# Substitutions in a nanobody against ribosomal protein L29

The target was bacterial 50S ribosomal protein L29.

Target sequence: MTKNIEVDIVKLEHEISSVKERIRDVEWKIENNQPVDPDARTKAQDKLRHLTRELTELRVQKVLNAS

Starting nanobody, numbered sequentially: QVQLVESGGGPVEAGGSLRLSCAASGRSVSDYPKAWFRQAPGKEREFLSVLLARINTISIADSVKGRFTMSRDPAKITVYLQMNGLKPEDTAVYYCAAVHYDLDEEDDVLTIYFDWGQGTQVTVSS

Structure prediction before any mutation:
């Protein structure tokens, strides 16, 4: 994590967007009987959860520092 | 329910140092950010520092940056506030808090609330 909280927030937002795209891809493959790693959906969902919690913590920091 | 107990306060001369401790107990205590606040008589509680549990990052309020530092023990159940260069205006009750938050993803509304410790008195004489 860097000293610039705004840069870290933008970076996490991009990572979250990328993971959401990956989840949509995996779900499409499952729906269309394409080969996919059996753990891919769960791993991507877990990553999304962790990144979302990290982003939310940075937003908490931003709120506390502004008060 | 999280229980927080602050210690290490007391009288100190101006220019002196103190280290406050906050011992946390309860289920999942290490999952929440921990923060230090203080409250001088007749004033609102003032944010001092926060440890962000997930990203393991510490942020210090500008008003005390350079004098106060925050840390935690390796077991992640005790957090500390190191206070150096103390001034009479630092006289206050110092509180530890567990920081809870709820994000309404649909509205993107973040709500923050705190579980407070009992507080520990710091009195800085000139």
């Amino acid at each position: 994590m860097t000293k610039n909280i705004e840069v870290d927030i933008v970076k996490l937002e991009h990572e979250i967007s990328s993971v959401k795209e990956r989840i949509r891809d995996v779900e499409w493959k499952i729906e269309n009987n394409q080969p996919v790693d059996p753990d891919a959906r769960t791993k991507a969902q877990d990553k999304l959860r962790h990144l979302t919690r990290e982003l939310t913590e940075l937003r908490v920091q931003k709120v506390l520092n502004a008060s | 329910q999280v229980q927080l107990v602050e210690s290490g306060g007391g009288p100190v001369e101006a220019g002196g140092s103190l280290r406050l401790s906050c011992a946390a107990s309860g289920r999942s205590v290490s999952d929440y950010p921990k923060a230090w606040f203080r409250q001088a008589p007749g004033k609102e509680r003032e944010f001092l520092s926060v440890l962000l549990a997930r990203i393991n990052t510490i942020s210090i309020a500008d008003s005390v940056k350079g004098r106060f530092t925050m840390s935690r023990d390796p077991a992640k159940i005790t957090v500390y506030l190191q206070m150096n260069g103390l001034k009479p205006e630092d006289t206050a009750v110092y509180y530890c808090a567990a920081v809870h938050y709820d994000l309404d993803e649909e509205d993107d509304v973040l709500t923050i609330y705190f579980d407070w410790g009992q507080g520990t008195q710091v009195t800085v004489s000139s």

All structures and binding changes described here were predicted by computation, not observed experimentally.

## Loop contacts around target Glu57 and Arg59

Step 1 made Y101H in the binder's CDR3, where Tyr101 lay against target Thr56, Glu57 and Val60. The substitution weakened predicted binding, and the starting design remained the incumbent. The variant could not be placed reliably on the target, leaving the cause unclear.

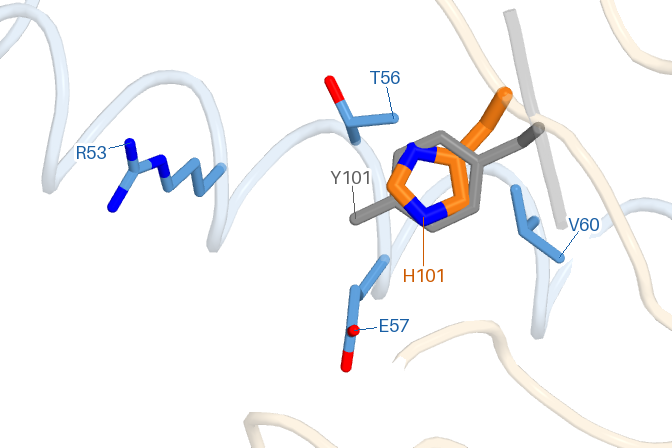
Y101H near target Arg53, Thr56, Glu57 and Val60, with the old side chain gray, the new one orange and target residues blue. These views use one predicted model apiece and draw its polar contacts as dashes; the text goes by what most predictions agree on, which may be fewer bonds.

Step 2 tested L52F+D108R. Binder Leu52 in CDR2 touched target Glu57 and Gln61, and Asp108 in CDR3 formed a salt bridge with target Arg59. Applied to the incumbent, the pair disfavored modelled binding and was dropped. No dependable complex emerged. Repulsion between the new arginine and target Arg59 was a plausible cause, though not isolated.

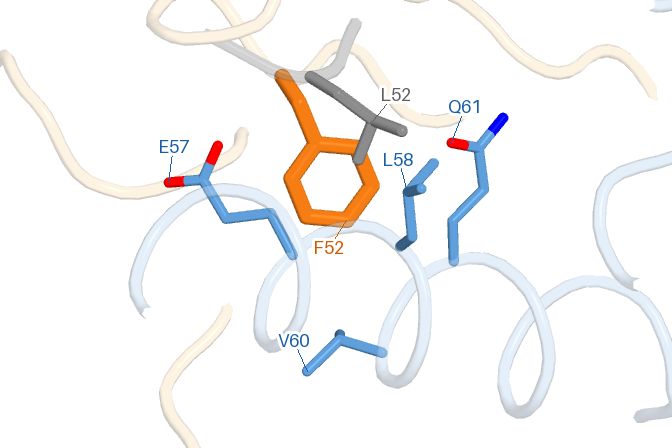
L52F beside target Glu57, Leu58, Val60 and Gln61.

Step 3 combined R54A+Y101A, changing binder Tyr101 together with Arg54 in CDR2. The arginine contacted target Glu57 and the like-charged Arg53, and its backbone hydrogen-bonded to Glu57. Per the model, the pair probably enhanced recognition, and the variant became the incumbent. Ala54 kept those contacts, Ala101 only grazed target Thr56 and Val60, and binder Ile55 gained packing against Glu57. Relief of charge repulsion may have outweighed the lost aromatic contact, although neither substitution was tested alone.

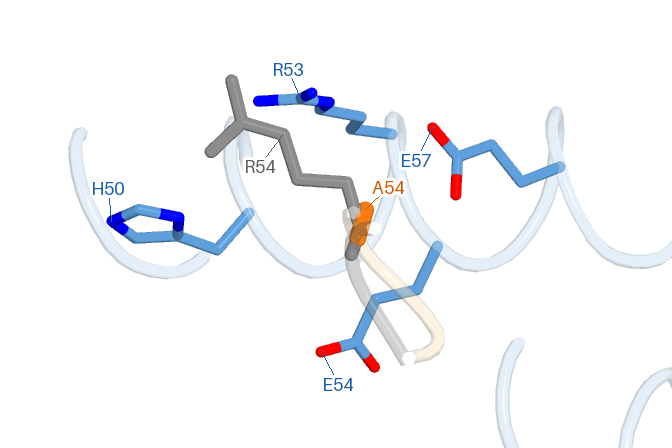
R54A beside target His50, Arg53, Glu54 and Glu57.

Step 4 introduced I55L+L103F. Binder Ile55 in CDR2 met target Glu54, Glu57 and Leu58, with a backbone hydrogen bond to Glu57, while Leu103 in CDR3 touched target Arg59. Judged against the incumbent, the variant's predicted hold was firmer, and both substitutions were carried forward. The new residues kept the same partners, while binder Ala54 lost its packing against Glu57. A better shape fit was possible, but the contacts did not explain the gain.

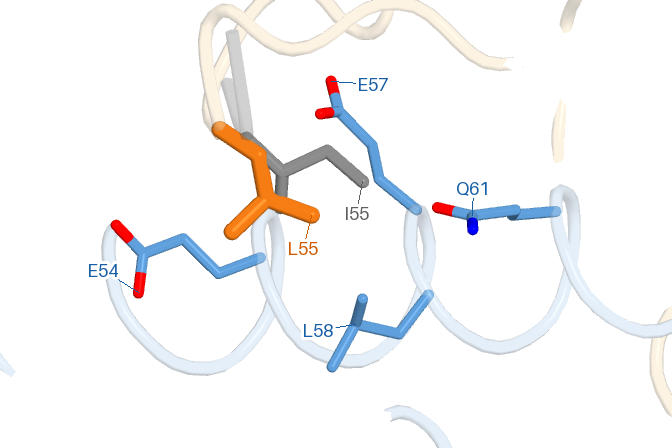
I55L beside target Glu54, Glu57, Leu58 and Gln61.

## CDR1 and CDR3 along the target helix

Step 5 paired D31S+L110D. The backbone of binder Asp31 in CDR1 hydrogen-bonded to target Arg53, and Leu110 in CDR3 rested on target Arg59. The pair amounted to a large downgrade in predicted binding and was rejected. Ser31 only brushed target Arg53 and Glu57, and Asp110 found no lasting partner. Binder Ser59 lost target Gln61 and Asn65, and binder Glu105 lost its salt bridge to target Lys20, despite new packing elsewhere in CDR3. Leucine may have suited the aliphatic stem of Arg59 in a way that an opposite charge could not replace.

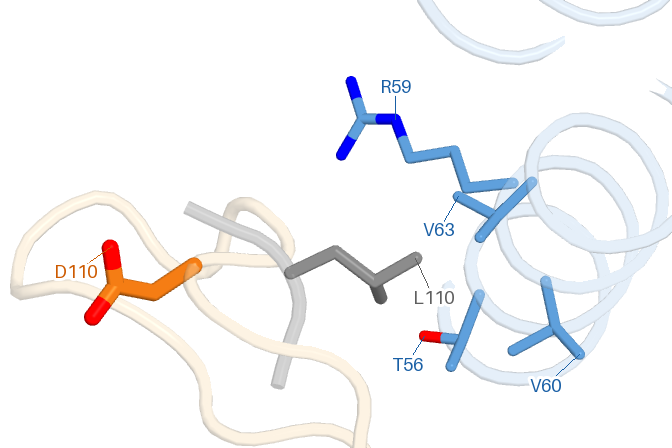
L110D near target Thr56, Arg59, Val60 and Val63.

Step 6 made P33Y+F103L, where binder Pro33 in CDR1 touched target Glu57 and Phe103 touched target Arg59. Upon these substitutions, the complex was predicted to form less readily, so the incumbent stood. Tyr33 still met Glu57, while Leu103 shifted to target Leu55 and Thr56. Binder Asp31 lost its hydrogen bond, and binder Asp108 paired with Arg59 but approached the like-charged target Glu13. The bulkier tyrosine may have disturbed CDR1, though its effect was not isolated.

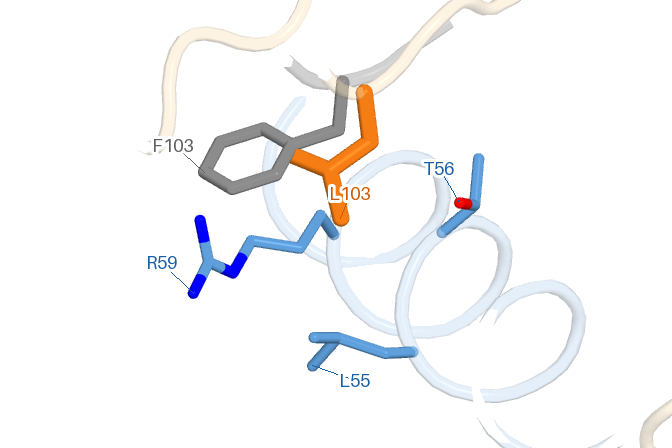
F103L beside target Leu55, Thr56 and Arg59.

## CDR2 and the hydrophobic residues of CDR3

Step 7 tested A54S+I112L. Binder Ala54 lay against target Arg53 and Glu54, its backbone bonded to Glu57, and Ile112 in CDR3 covered target Val60 and Val63. The pair weakened computed binding and was discarded. Ser54 added a hydrogen bond to Glu57 but left Glu54, and Leu112 traded Val60 for target Leu64. The polar links from binder Asp31 and Glu105 disappeared, and the added bond apparently did not offset these losses.

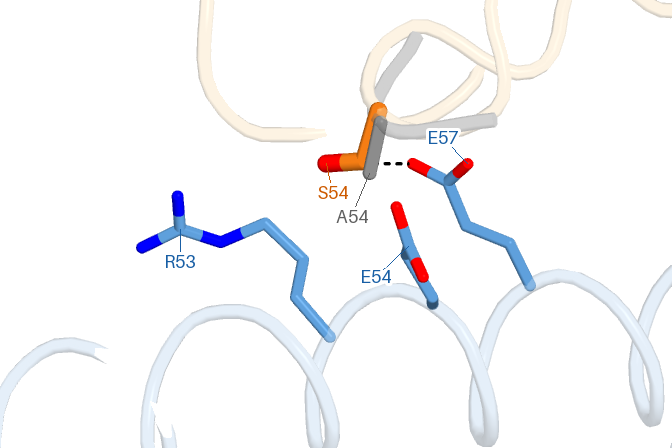
A54S beside target Arg53, Glu54 and Glu57.

Step 8 tried L52F alone, at the binder leucine touching target Glu57 and Gln61. Applied to the incumbent, it was roughly neutral for predicted binding and was not adopted. Phe52 kept those partners and reached target Val60, while binder Ser59 lost contact with Gln61, changes that may have cancelled. This tolerance pointed toward D108R as the liability in step 2, albeit on a different background.

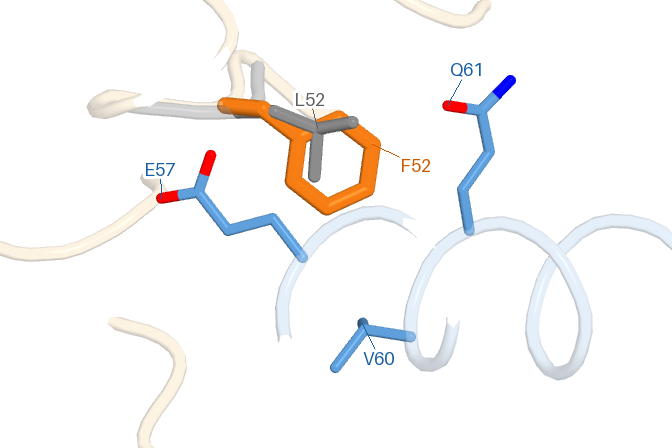
L52F beside target Glu57, Val60 and Gln61.

Step 9 introduced L110W, enlarging the binder leucine that rested on target Arg59. Per the model, it probably impaired recognition severely, and leucine was retained. Trp110 spread over target Leu55, Thr56 and Arg59, but binder Phe103, Ala54 and Ser59 lost packing against target Arg59, Glu54 and Gln61, respectively. The large ring seemed to displace its neighbor and shift the interface.

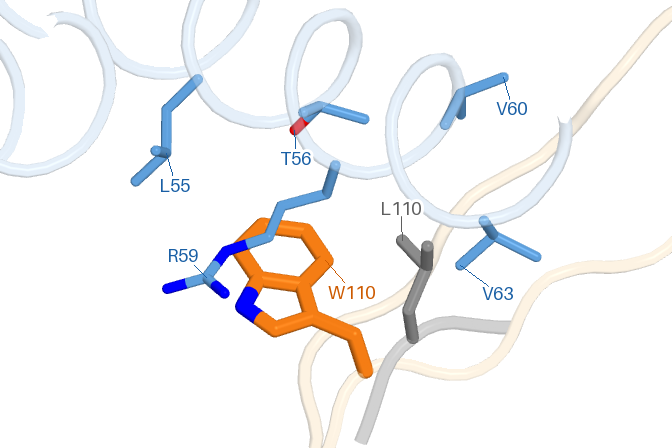
L110W near target Leu55, Thr56, Arg59, Val60 and Val63.

Step 10 combined L52D+L55I. Binder Leu52 contacted target Glu57 and Gln61, and binder Leu55 contacted target Glu54, Glu57 and Leu58. Judged against the incumbent, the variant's modelled hold was far looser, and it was set aside. Its binding geometry was uncertain. Aspartate would have brought negative charge close to Glu57, a likely penalty, although restoring isoleucine may also have contributed.

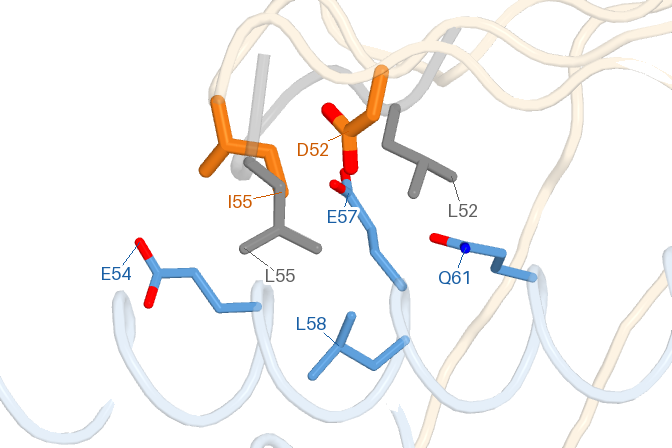
L52D+L55I laid onto the earlier design's pose, near target Glu54, Glu57, Leu58 and Gln61.

Step 11 made L52I+A54R, changing the same binder Leu52 and the alanine beside target Arg53 and Glu54. This was a major downgrade in expected binding, and the incumbent stayed. No trustworthy arrangement of the complex was obtained. Arginine presumably restored the repulsion with Arg53, and the β-branched isoleucine may have fitted poorly where leucine and phenylalanine were accepted.

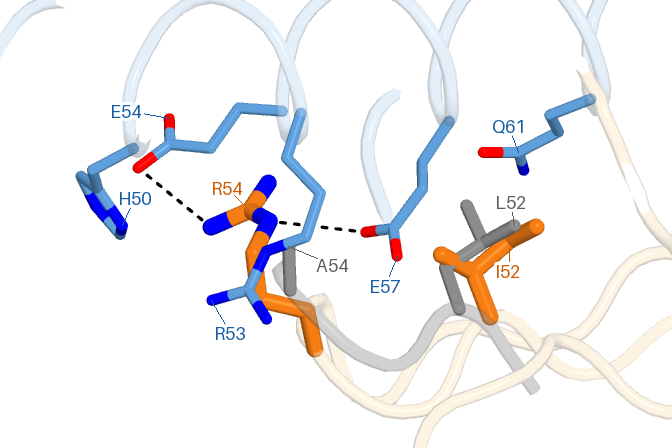
L52I+A54R near target His50, Arg53, Glu54, Glu57 and Gln61.

## Polar target residues Lys20, Glu57, Gln61 and Asn65

Step 12 paired S59F+E105N. Binder Ser59 in CDR2 touched target Gln61 and hydrogen-bonded to Asn65, while Glu105 in CDR3 formed a salt bridge with target Lys20. Upon substitution, the complex was predicted to form much less readily, and neither change was kept. Phe59 leaned on Asn65 without a hydrogen bond, and Asn105 made no persistent contact. Losing either polar interaction could have driven the decline.

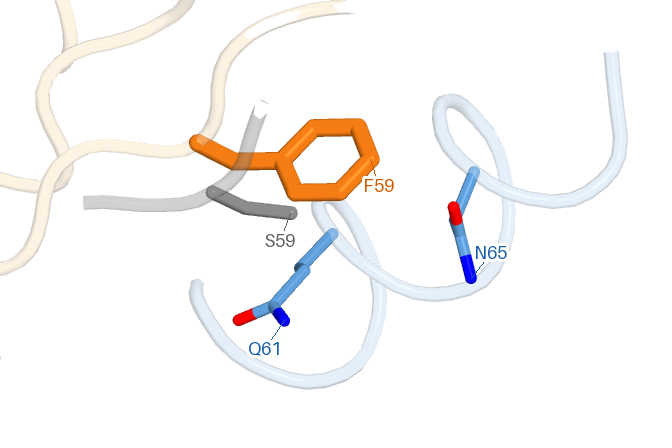
S59F beside target Gln61 and Asn65.

Step 13 tested P33E at the binder proline lying against target Glu57. The substitution weakened predicted binding and was rejected. Glu33 kept the contact but placed its carboxylate near that of Glu57, suggesting repulsion. Because the tyrosine variant had also fared worse, the compact, rigid proline ring may itself have mattered.

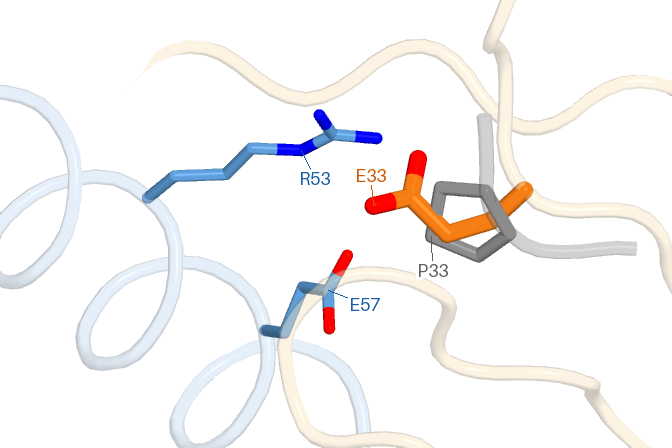
P33E beside target Arg53 and Glu57.

Step 14 introduced S59E+I112V, altering the binder serine at target Gln61 and Asn65 and the isoleucine over target Val60 and Val63. Applied to the incumbent, the pair disfavored computed binding and was dropped. Glu59 hydrogen-bonded to Gln61 instead of Asn65, and Val112 only skimmed Val60, although binder Leu110 reached Val63. Reduced hydrophobic cover, the lost bond to Asn65, or both may have been responsible.

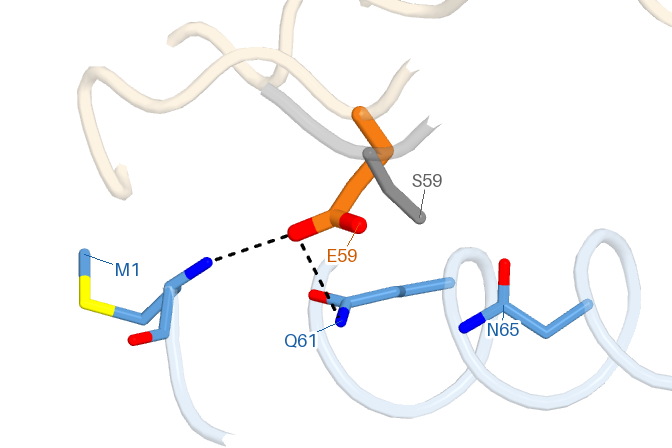
S59E near target Met1, Gln61 and Asn65.

## Packing against target Glu57 and Arg59

Step 15 made A53P in CDR2, where the backbone of binder Ala53 hydrogen-bonded to target Glu57. Per the model, it probably enhanced recognition, and the variant became the incumbent. Pro53, which has no amide hydrogen to donate, packed against Glu57 instead, and binder Ala54 regained packing there. A snugger fit and a stiffer loop may have more than repaid the lost bond.

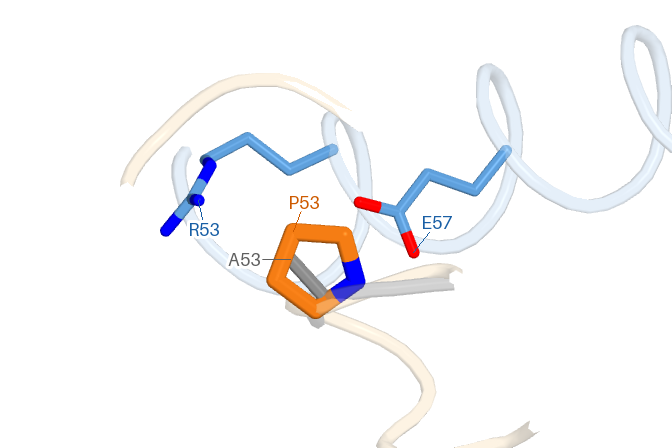
A53P beside target Arg53 and Glu57.

Step 16 tried F103L alone, at the binder phenylalanine resting on target Arg59. Judged against the incumbent, the predicted hold was neither clearly firmer nor looser, and Phe103 was retained. Leu103 moved to target Leu55 and Thr56, while binder Asp108 gained a possibly compensating salt bridge with Arg59. Although the backgrounds differed, this suggested that I55L mattered more in step 4, and P33Y in step 6.

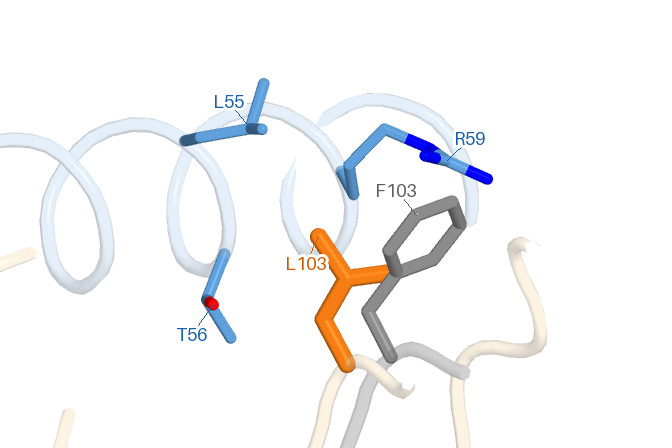
F103L near target Leu55, Thr56 and Arg59.

## The interface as a whole

The best design carried A53P+R54A+I55L+Y101A+L103F. It was predicted to bind far better than the starting nanobody, with a confidently modelled interface.

Final sequence: QVQLVESGGGPVEAGGSLRLSCAASGRSVSDYPKAWFRQAPGKEREFLSVLLPALNTISIADSVKGRFTMSRDPAKITVYLQMNGLKPEDTAVYYCAAVHADFDEEDDVLTIYFDWGQGTQVTVSS

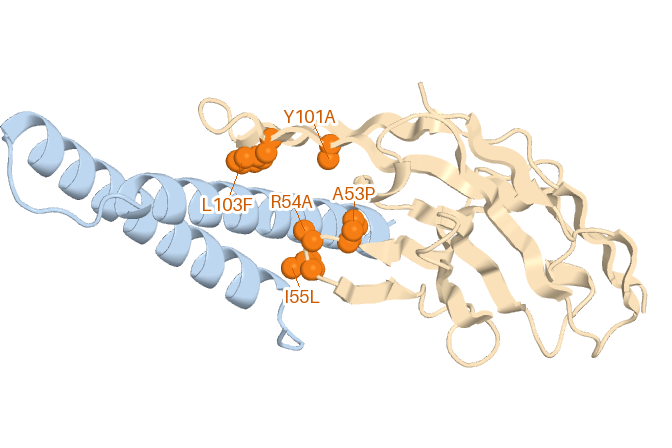
The whole final complex, with the target pale blue, the binder pale orange and side chains that differ from the start as orange spheres.

The predictions favored uncharged binder residues around target Glu57: proline at 33 and 53, leucine or phenylalanine at 52, and Ala54 and Leu55 supplying backbone hydrogen bonds. Along target Arg59, Val60 and Val63, they favored the binder's medium-sized aliphatic Leu110 and Ile112, while position 103 accepted leucine or phenylalanine. Binder Phe47, Val50 and Phe114 covered target Leu64 but were never varied. The preferred polar contacts joined binder Ser59 to target Asn65 and binder Glu105 to target Lys20.

The predictions argued against positive charge near target Arg53 or Arg59, acidic side chains beside Glu57, aspartate or tryptophan at binder position 110, and disruption of those polar contacts. Among these cautions, only P33E and L110W rested on single substitutions; the rest were inferred from pairs.